# Tuning a minibinder against a cupin domain protein

The target was an (S)-ureidoglycine aminohydrolase cupin domain-containing protein from Micrococcales.

Target sequence: MAIVRSIAQVEESEKEVEPLALPLADPLGAEIETKTYNLFSTEEETIHAGTWETATGLSRWDFSDGGEVIYVLGGRMTVQRDGEEPKEVGPGDLAVFPQGWTGTWNVTERLSKVYVMYS

Starting binder sequence: RLSAREAWREFLRSRYFRAFEARYGDDPAYWERVVRSARAQFLRFYRRNPGLSLEKVFLRFYYRALRPR

Predicted starting complex, target first:
């Protein structure tokens, strides 16, 4: 049976509110508040899918042991893999941070996304 | 039910914490920061999930907070 949830019907009480934190990410300035609604995880915890929201801010990200596919629902950020040119990401964009990606996310407008994390 | 501090002490003895340390333990300064962060996240996760068994808390916390998402 498919697992289906309308994003518009997810209540704030269903979201986990956490500061962005190590080891996945390291905020490089003030604390960055995030909210997660995790819809699905495999039994082995190797795939996670849901939605994620973040306040603005600059942070370092480390995808050494897994990757992430995102679809941006709203907001804006600049992502920059170490040693590469920055890329803009905004509403309607599909992006992949493959395993081994390390770099920065500079969220310039409060951002929300669909995610699939895999390892 | 164990207190959050007691549960954290038990987590430090778990196979999940050993895997975490094997992954991040090479640089002492970085390790100190990562463990402090992990503890803060664990305490919140444990308190938010009073219905989970200790083993389920450890499993879910490890994969959702300490490994890449």
């Amino acid at each position: 049976m498919a697992i289906v949830r309308s994003i518009a019907q997810v209540e704030e009480s269903e979201k986990e509110v956490e500061p962005l934190a190590l080891p996945l990410a390291d905020p490089l300035g003030a604390e960055i508040e995030t909210k997660t609604y995790n819809l699905f995880s495999t039994e082995e915890e190797t795939i996670h899918a849901g939605t994620w929201e973040t306040a603005t801010g600059l942070s370092r990200w480390d995808f050494s042991d897994g990757g992430e596919v995102i679809y941006v629902l709203g907001g804006r950020m600049t992502v920059q893999r170490d040693g590469e040119e920055p890329k803009e990401v905004g509403p309607g964009d599909l992006a992949v941070f493959p395993q081994g990606w390390t770099g920065t996310w500079n969220v310039t407008e409060r951002l929300s996304k669909v995610y699939v994390m895999y390892s | 039910r164990l207190s959050a501090r007691e549960a954290w002490r038990e987590f430090l003895r778990s196979r999940y914490f050993r895997a975490f340390e094997a992954r991040y333990g090479d640089d002492p300064a970085y390790w100190e920061r990562v463990v402090r962060s992990a503890r803060a996240q664990f305490l919140r996760f444990y308190r938010r999930n009073p219905g989970l068994s200790l083993e389920k808390v450890f499993l879910r916390f490890y994969y959702r907070a300490l490994r890449p998402r």

Nothing here was measured; every structure and every effect on binding is a prediction.

## Helix 4 and its neighbouring helices

Relative to the starting design, which served as the parent until a variant improved on it, Ala65→Trp was predicted to bind far worse. Ala65, on binder helix 4, had only grazed target Pro23, and with tryptophan there the binder could not be placed reliably. The site may lack room for so large a ring.

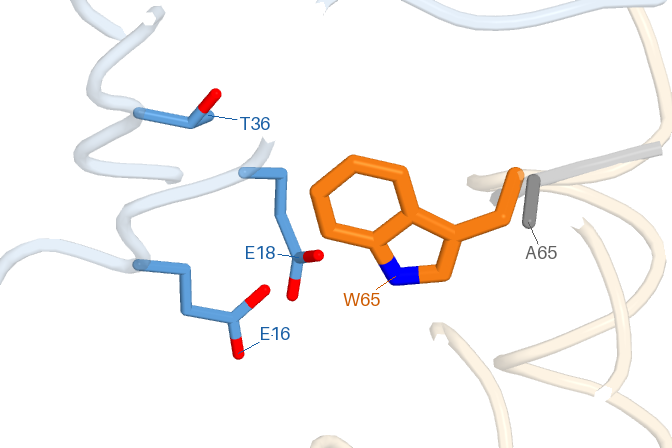
Ala65→Trp, with the old side chain in gray, the new one in orange, and target Glu16, Glu18 and Thr36 in blue. These views use one predicted model apiece and draw its polar contacts as dashes; a bond that most other predictions lack is treated as absent in the text.

With Tyr30→Phe and Arg44→Gln together, binding was expected to fall sharply. Tyr30 had rested against target Leu22, while Arg44 had lain against target Glu18 and Pro19, forming a salt bridge with the glutamate. No convincing complex emerged. The lost charge is a plausible cause, but its effect could not be separated from that of the lost hydroxyl.

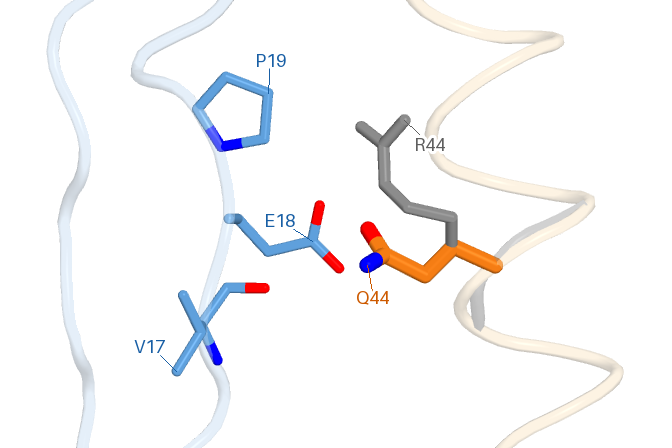
Arg44→Gln, laid onto the parent's pose, with target Val17, Glu18 and Pro19.

For the variant combining Phe20→Tyr and Tyr63→Phe, computed binding strength shrank greatly. Phe20 had contacted target Pro23, and Tyr63 had leaned on target Glu45. Merely adding a hydroxyl to one ring and removing it from the other left the binding mode uncertain, and neither mutation could be blamed alone.

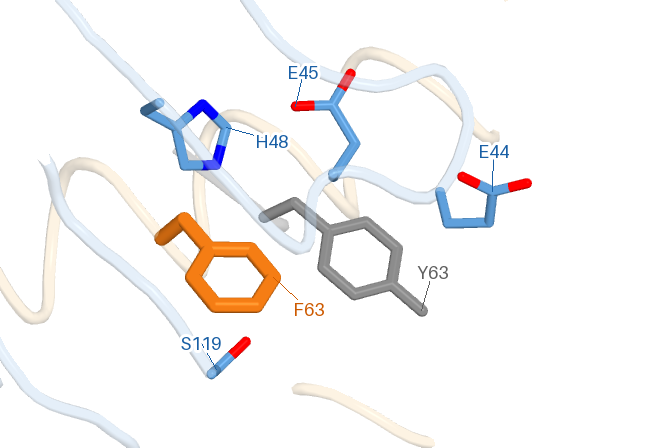
Tyr63→Phe, with target Glu44, Glu45 and His48.

Under Leu59→Arg, interaction with the target was predicted to be favoured. The leucine had made no lasting target contact, whereas arginine hydrogen-bonded to the backbone of target Glu43. A long, positive side chain probably suits this acidic loop, which continues through Glu44 and Glu45. Although binder Ser37 lost its packing against target Leu22, and binder Arg48 its hydrogen bond to the backbone of target Val17, this variant became the parent.

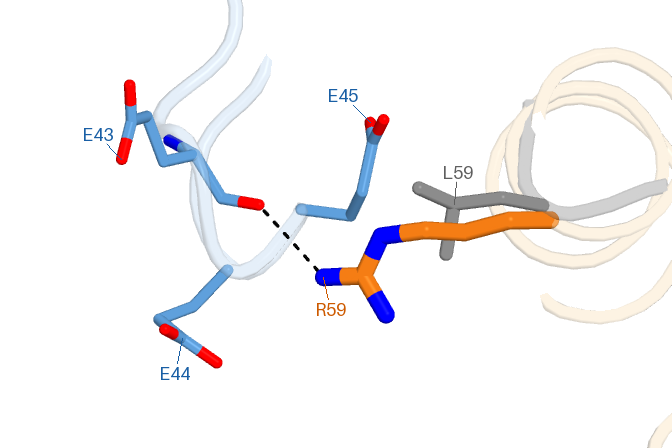
Leu59→Arg, with target Glu43, Glu44 and Glu45.

## Helix 3 along the target's acidic strand

Compared with this new parent, Gln41→Arg was modelled as binding far worse. Arginine kept the glutamine's contact with target Ala21 and its hydrogen bond to the backbone of target Leu22, and added a salt bridge to target Glu18. However, binder Arg44 and Arg48 both lost their bridges to that glutamate, and binder Ser37 lost its hydrogen bond to Leu22. The added arginine seems to have competed for a partner already in use.

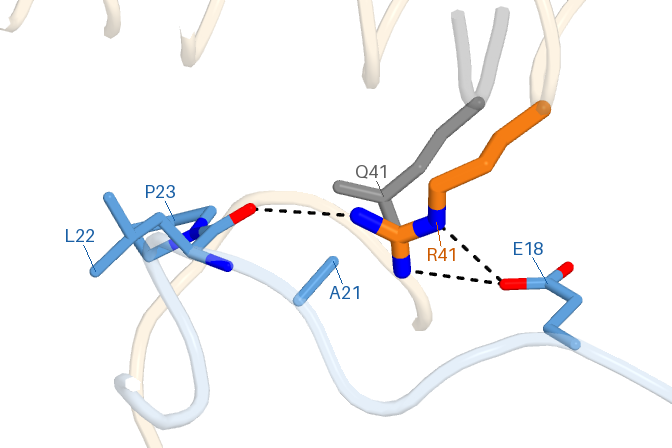
Gln41→Arg, with target Glu18, Ala21 and Leu22.

Once Arg48→Gly and Ala65→Leu were introduced, binding was expected to drop far below the parent's. Arg48 had formed salt bridges with target Glu16 and Glu18, and Ala65 had brushed target Pro23. The variant gave no dependable bound structure. Glycine removes the charge and tends to loosen helices, while leucine adds bulk, so either could have contributed.

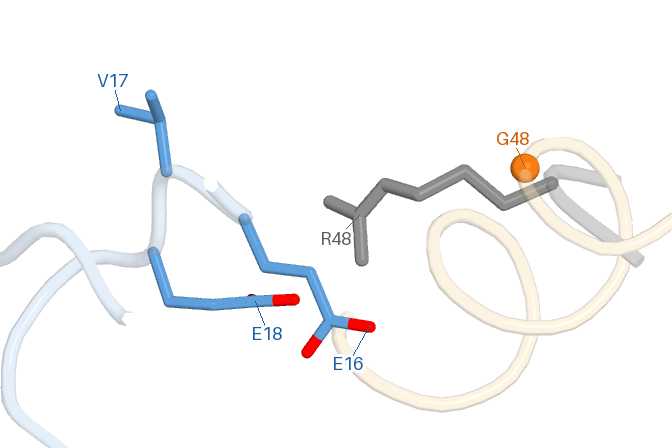
Arg48→Gly, with target Glu16, Val17 and Glu18.

## Where helix 4 meets the tail

With Tyr63→Gln and Pro68→Val, predicted affinity fell steeply. In the parent, Tyr63 lay against target Glu45 and Pro68 only skimmed target Met117. The variant's position on the target was unresolved, perhaps through loss of the aromatic surface, the proline's rigidity, or both.

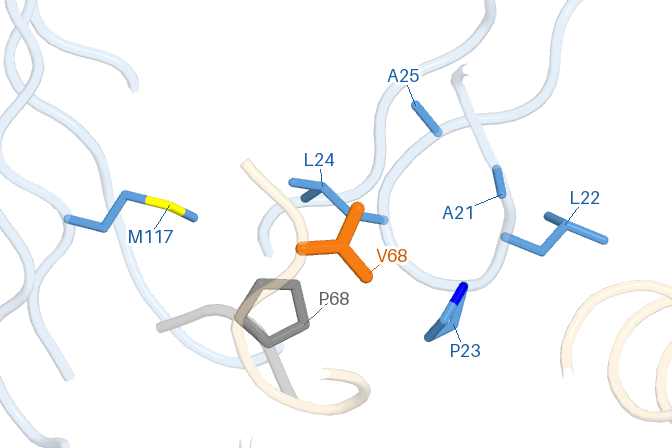
Pro68→Val, with target Pro23, Leu24 and Met117.

Under Tyr63→Ile and Leu66→Pro, the modelled interaction was strongly disfavoured. These mutations replaced the ring beside target Glu45 and a leucine lightly touching target Pro23, and no reliable complex resulted. Proline may have distorted helix 4, although every variant lacking Tyr63 had fared badly, with or without it.

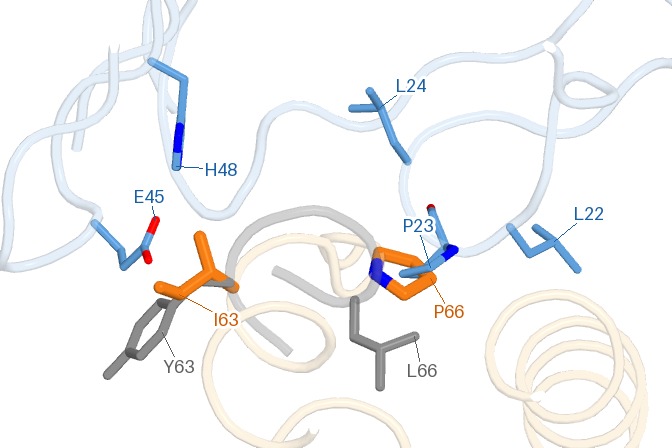
Tyr63→Ile and Leu66→Pro, laid onto the parent's pose, with target Pro23, Glu45 and His48.

## Around the target's hydrophobic loop

Relative to the parent, Tyr30→Arg was predicted to bind much more weakly. Arginine still lay against target Leu22, as tyrosine had, but binder Arg33 lost its packing there, and binder Gln41 let go of target Ala21 and the Leu22 backbone. New packing by binder Phe20 and Arg59 did not compensate. The ring may help hold its neighbours in place around this loop.

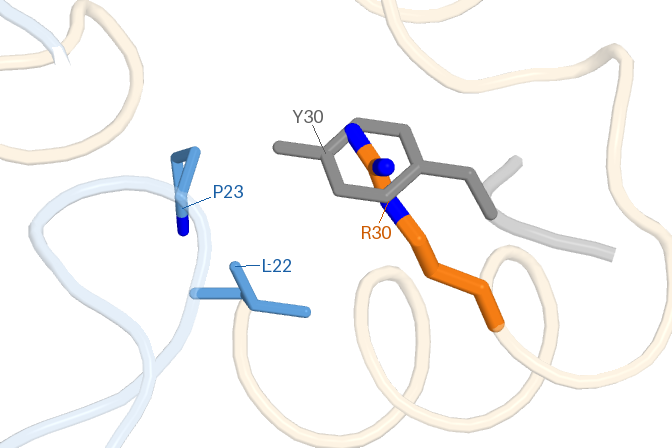
Tyr30→Arg, with target Leu22 and Pro23.

With Phe20→Leu and Arg36→Ala, binding was expected to rise greatly. Local contacts did not explain this: Leu20 only grazed target Pro23, as Phe20 did in the parent, and neither Arg36 nor Ala36 steadily touched the target. Elsewhere, binder Ser37 regained its packing against target Leu22, binder Arg59 formed a salt bridge with target Glu45, and binder Leu66 settled onto Pro23, while binder Gln41 left target Ala21. The pair may have let the helices seat better. Both mutations were carried forward with Arg59 as the new parent.

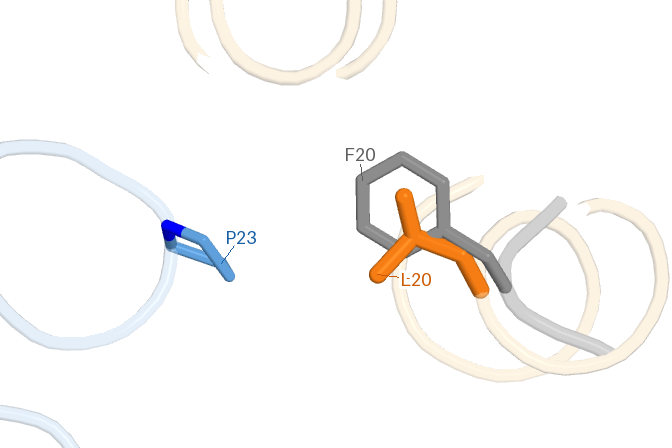
Phe20→Leu, with target Pro23.

For Arg33→Asn, computed binding strength shrank markedly. Arginine had both covered target Leu22 and formed a salt bridge with target Asp26, whereas asparagine scarcely reached Leu22. A short, neutral side chain apparently could do neither job, and a new contact between binder Arg69 and target Leu24 did not make up the loss.

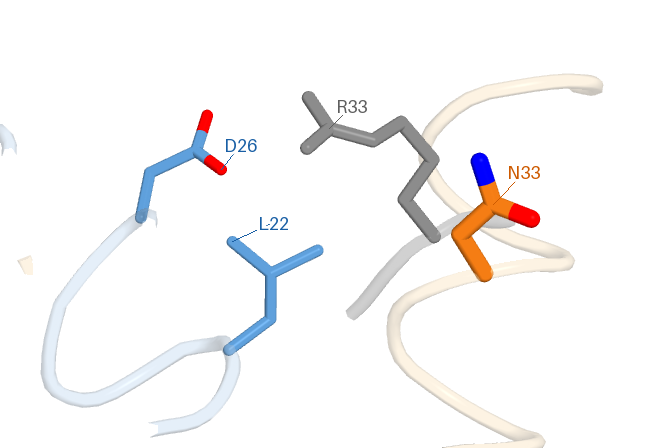
Arg33→Asn, with target Leu22 and Asp26.

## Helix 4 and the target's acidic loop

Under Arg59→Glu and Leu66→Lys, interaction was predicted to be heavily disfavoured. Arg59 had held the target's Glu43 backbone and Glu45 side chain, and Leu66 had rested on target Pro23. The variant could not be positioned with confidence. Both repulsion from the acidic loop and a charge at a nonpolar contact are plausible reasons.

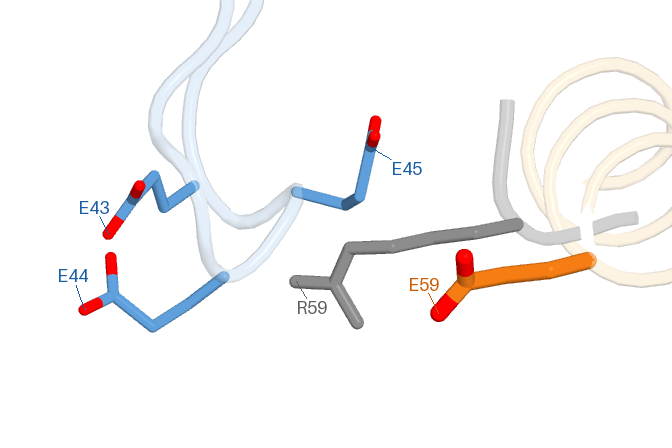
Arg59→Glu, with target Glu43, Glu44 and Glu45.

Against the parent, Arg64→Asn was modelled as a far weaker binder. The salt bridge to target Glu45 disappeared, leaving asparagine with only glancing contacts to target Glu16, Thr36 and Asn38. Binder Arg59 also lost its hold on target Glu43 and Glu45, suggesting that Arg64 helps align helix 4 with the loop.

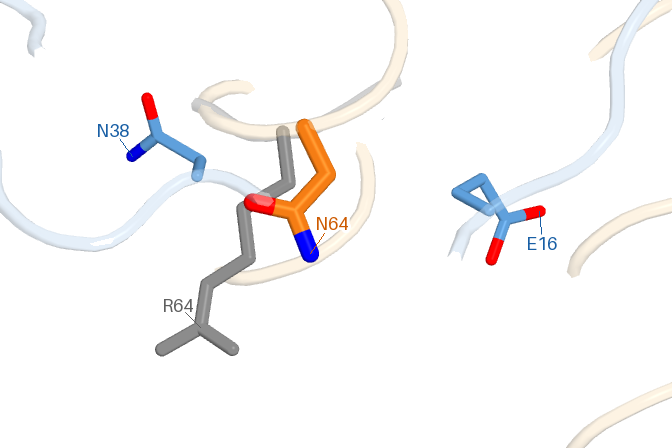
Arg64→Asn, with the parent laid onto the variant's pose beside target Glu16 and Asn38.

## The tail and helix 3

Once Arg67→Glu was made, expected binding decreased sharply. Arginine had lain against target Met117, while glutamate only brushed target Leu24 and Glu45. The mutation probably both gave up useful packing and brought a negative charge near an acidic surface.

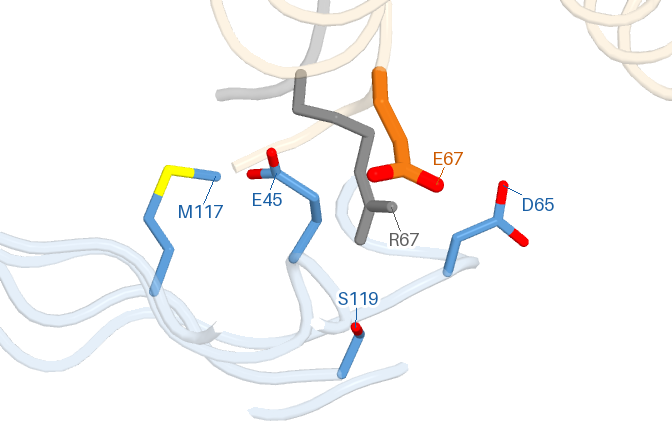
Arg67→Glu, with target Glu45, Asp65 and Met117.

For Arg48→Val, predicted affinity dropped a long way. The salt bridges to target Glu16 and Glu18 vanished, and valine found no steady contact. With no accompanying mutation, this result pointed to a need for reach and positive charge at this position.

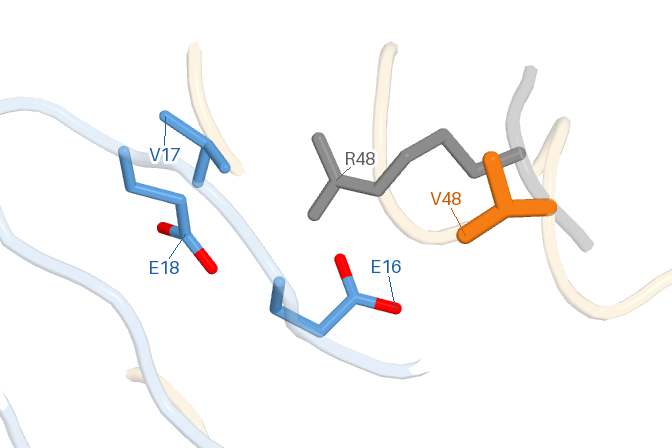
Arg48→Val, with target Glu16, Val17 and Glu18.

Under Ser37→Asn and Pro68→Arg, the computed interaction was strongly disfavoured. Asn37 traded the serine's hydrogen bond and packing at target Leu22 for contact with target Ala21. Arg68 reached target Leu24 and Met117, where the proline had made no stable contact. Meanwhile, binder Arg64 switched from target Glu45 to Glu16, binder Arg48 lost its bridge to Glu16, and binder Leu66 left target Pro23. The new contacts apparently came at the price of a shifted interface, though neither mutation was tested alone.

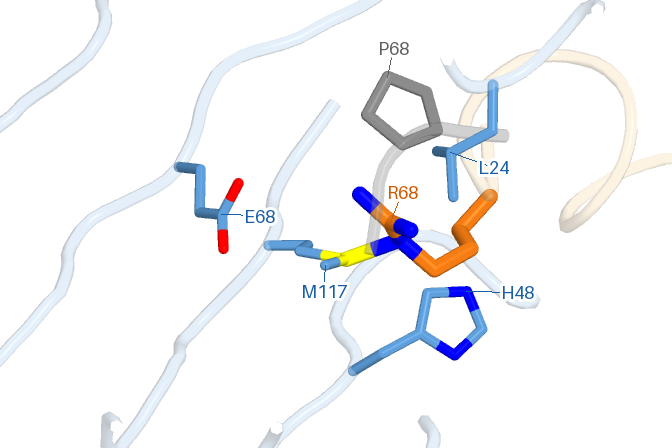
Pro68→Arg, with the parent laid onto the variant's pose beside target Leu24 and Met117.

## The interface as a whole

The best design carried Phe20→Leu, Arg36→Ala and Leu59→Arg. It had a confidently modelled interface and was predicted to bind far better than the starting design.

Final binder sequence: RLSAREAWREFLRSRYFRALEARYGDDPAYWERVVASARAQFLRFYRRNPGLSLEKVFRRFYYRALRPR

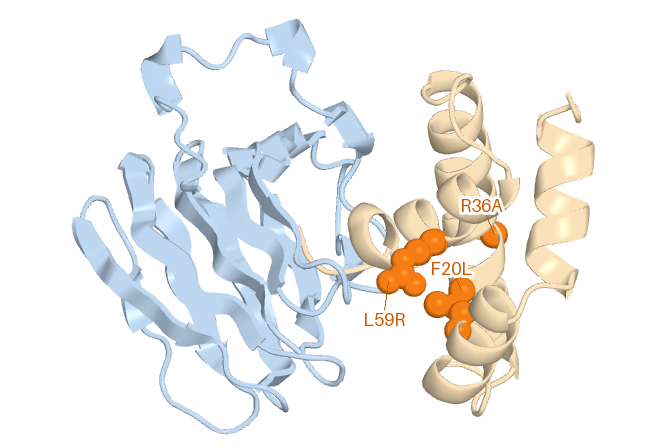
The final complex, with the target in pale blue, the binder in pale orange, and side chains that differ from the start as orange spheres.

The predictions favoured a binder that covers the target's Leu22 and Pro23 with aromatic and nonpolar side chains, here Tyr24, Tyr30, Val34 and Leu66. Beside these, the binder's neutral, polar Ser37 and Gln41 hydrogen-bonded to the target's Leu22 backbone. Binder Leu20 and Ala36 were favoured as a pair, probably acting indirectly.

Around that centre, the predictions favoured long, positive side chains facing the target's acids: binder Arg33 at target Asp26, Arg44 and Arg48 at the strand bearing Glu16 and Glu18, and Arg59 and Arg64 at the loop from Glu43 to Glu45. Binder Arg23 paired with target Asp65 but was never varied. Binder Tyr63 and Arg67 added packing against target Glu45 and Met117, respectively.

The predictions argued against shortening the tested interface arginines or reversing their charge, but also against adding arginine at binder positions 30 and 41, where it disturbed existing contacts. Bulk at binder position 65 was disfavoured too. Replacing Tyr63, or putting proline or lysine at position 66, also looked risky, although those changes were seen only in paired mutations.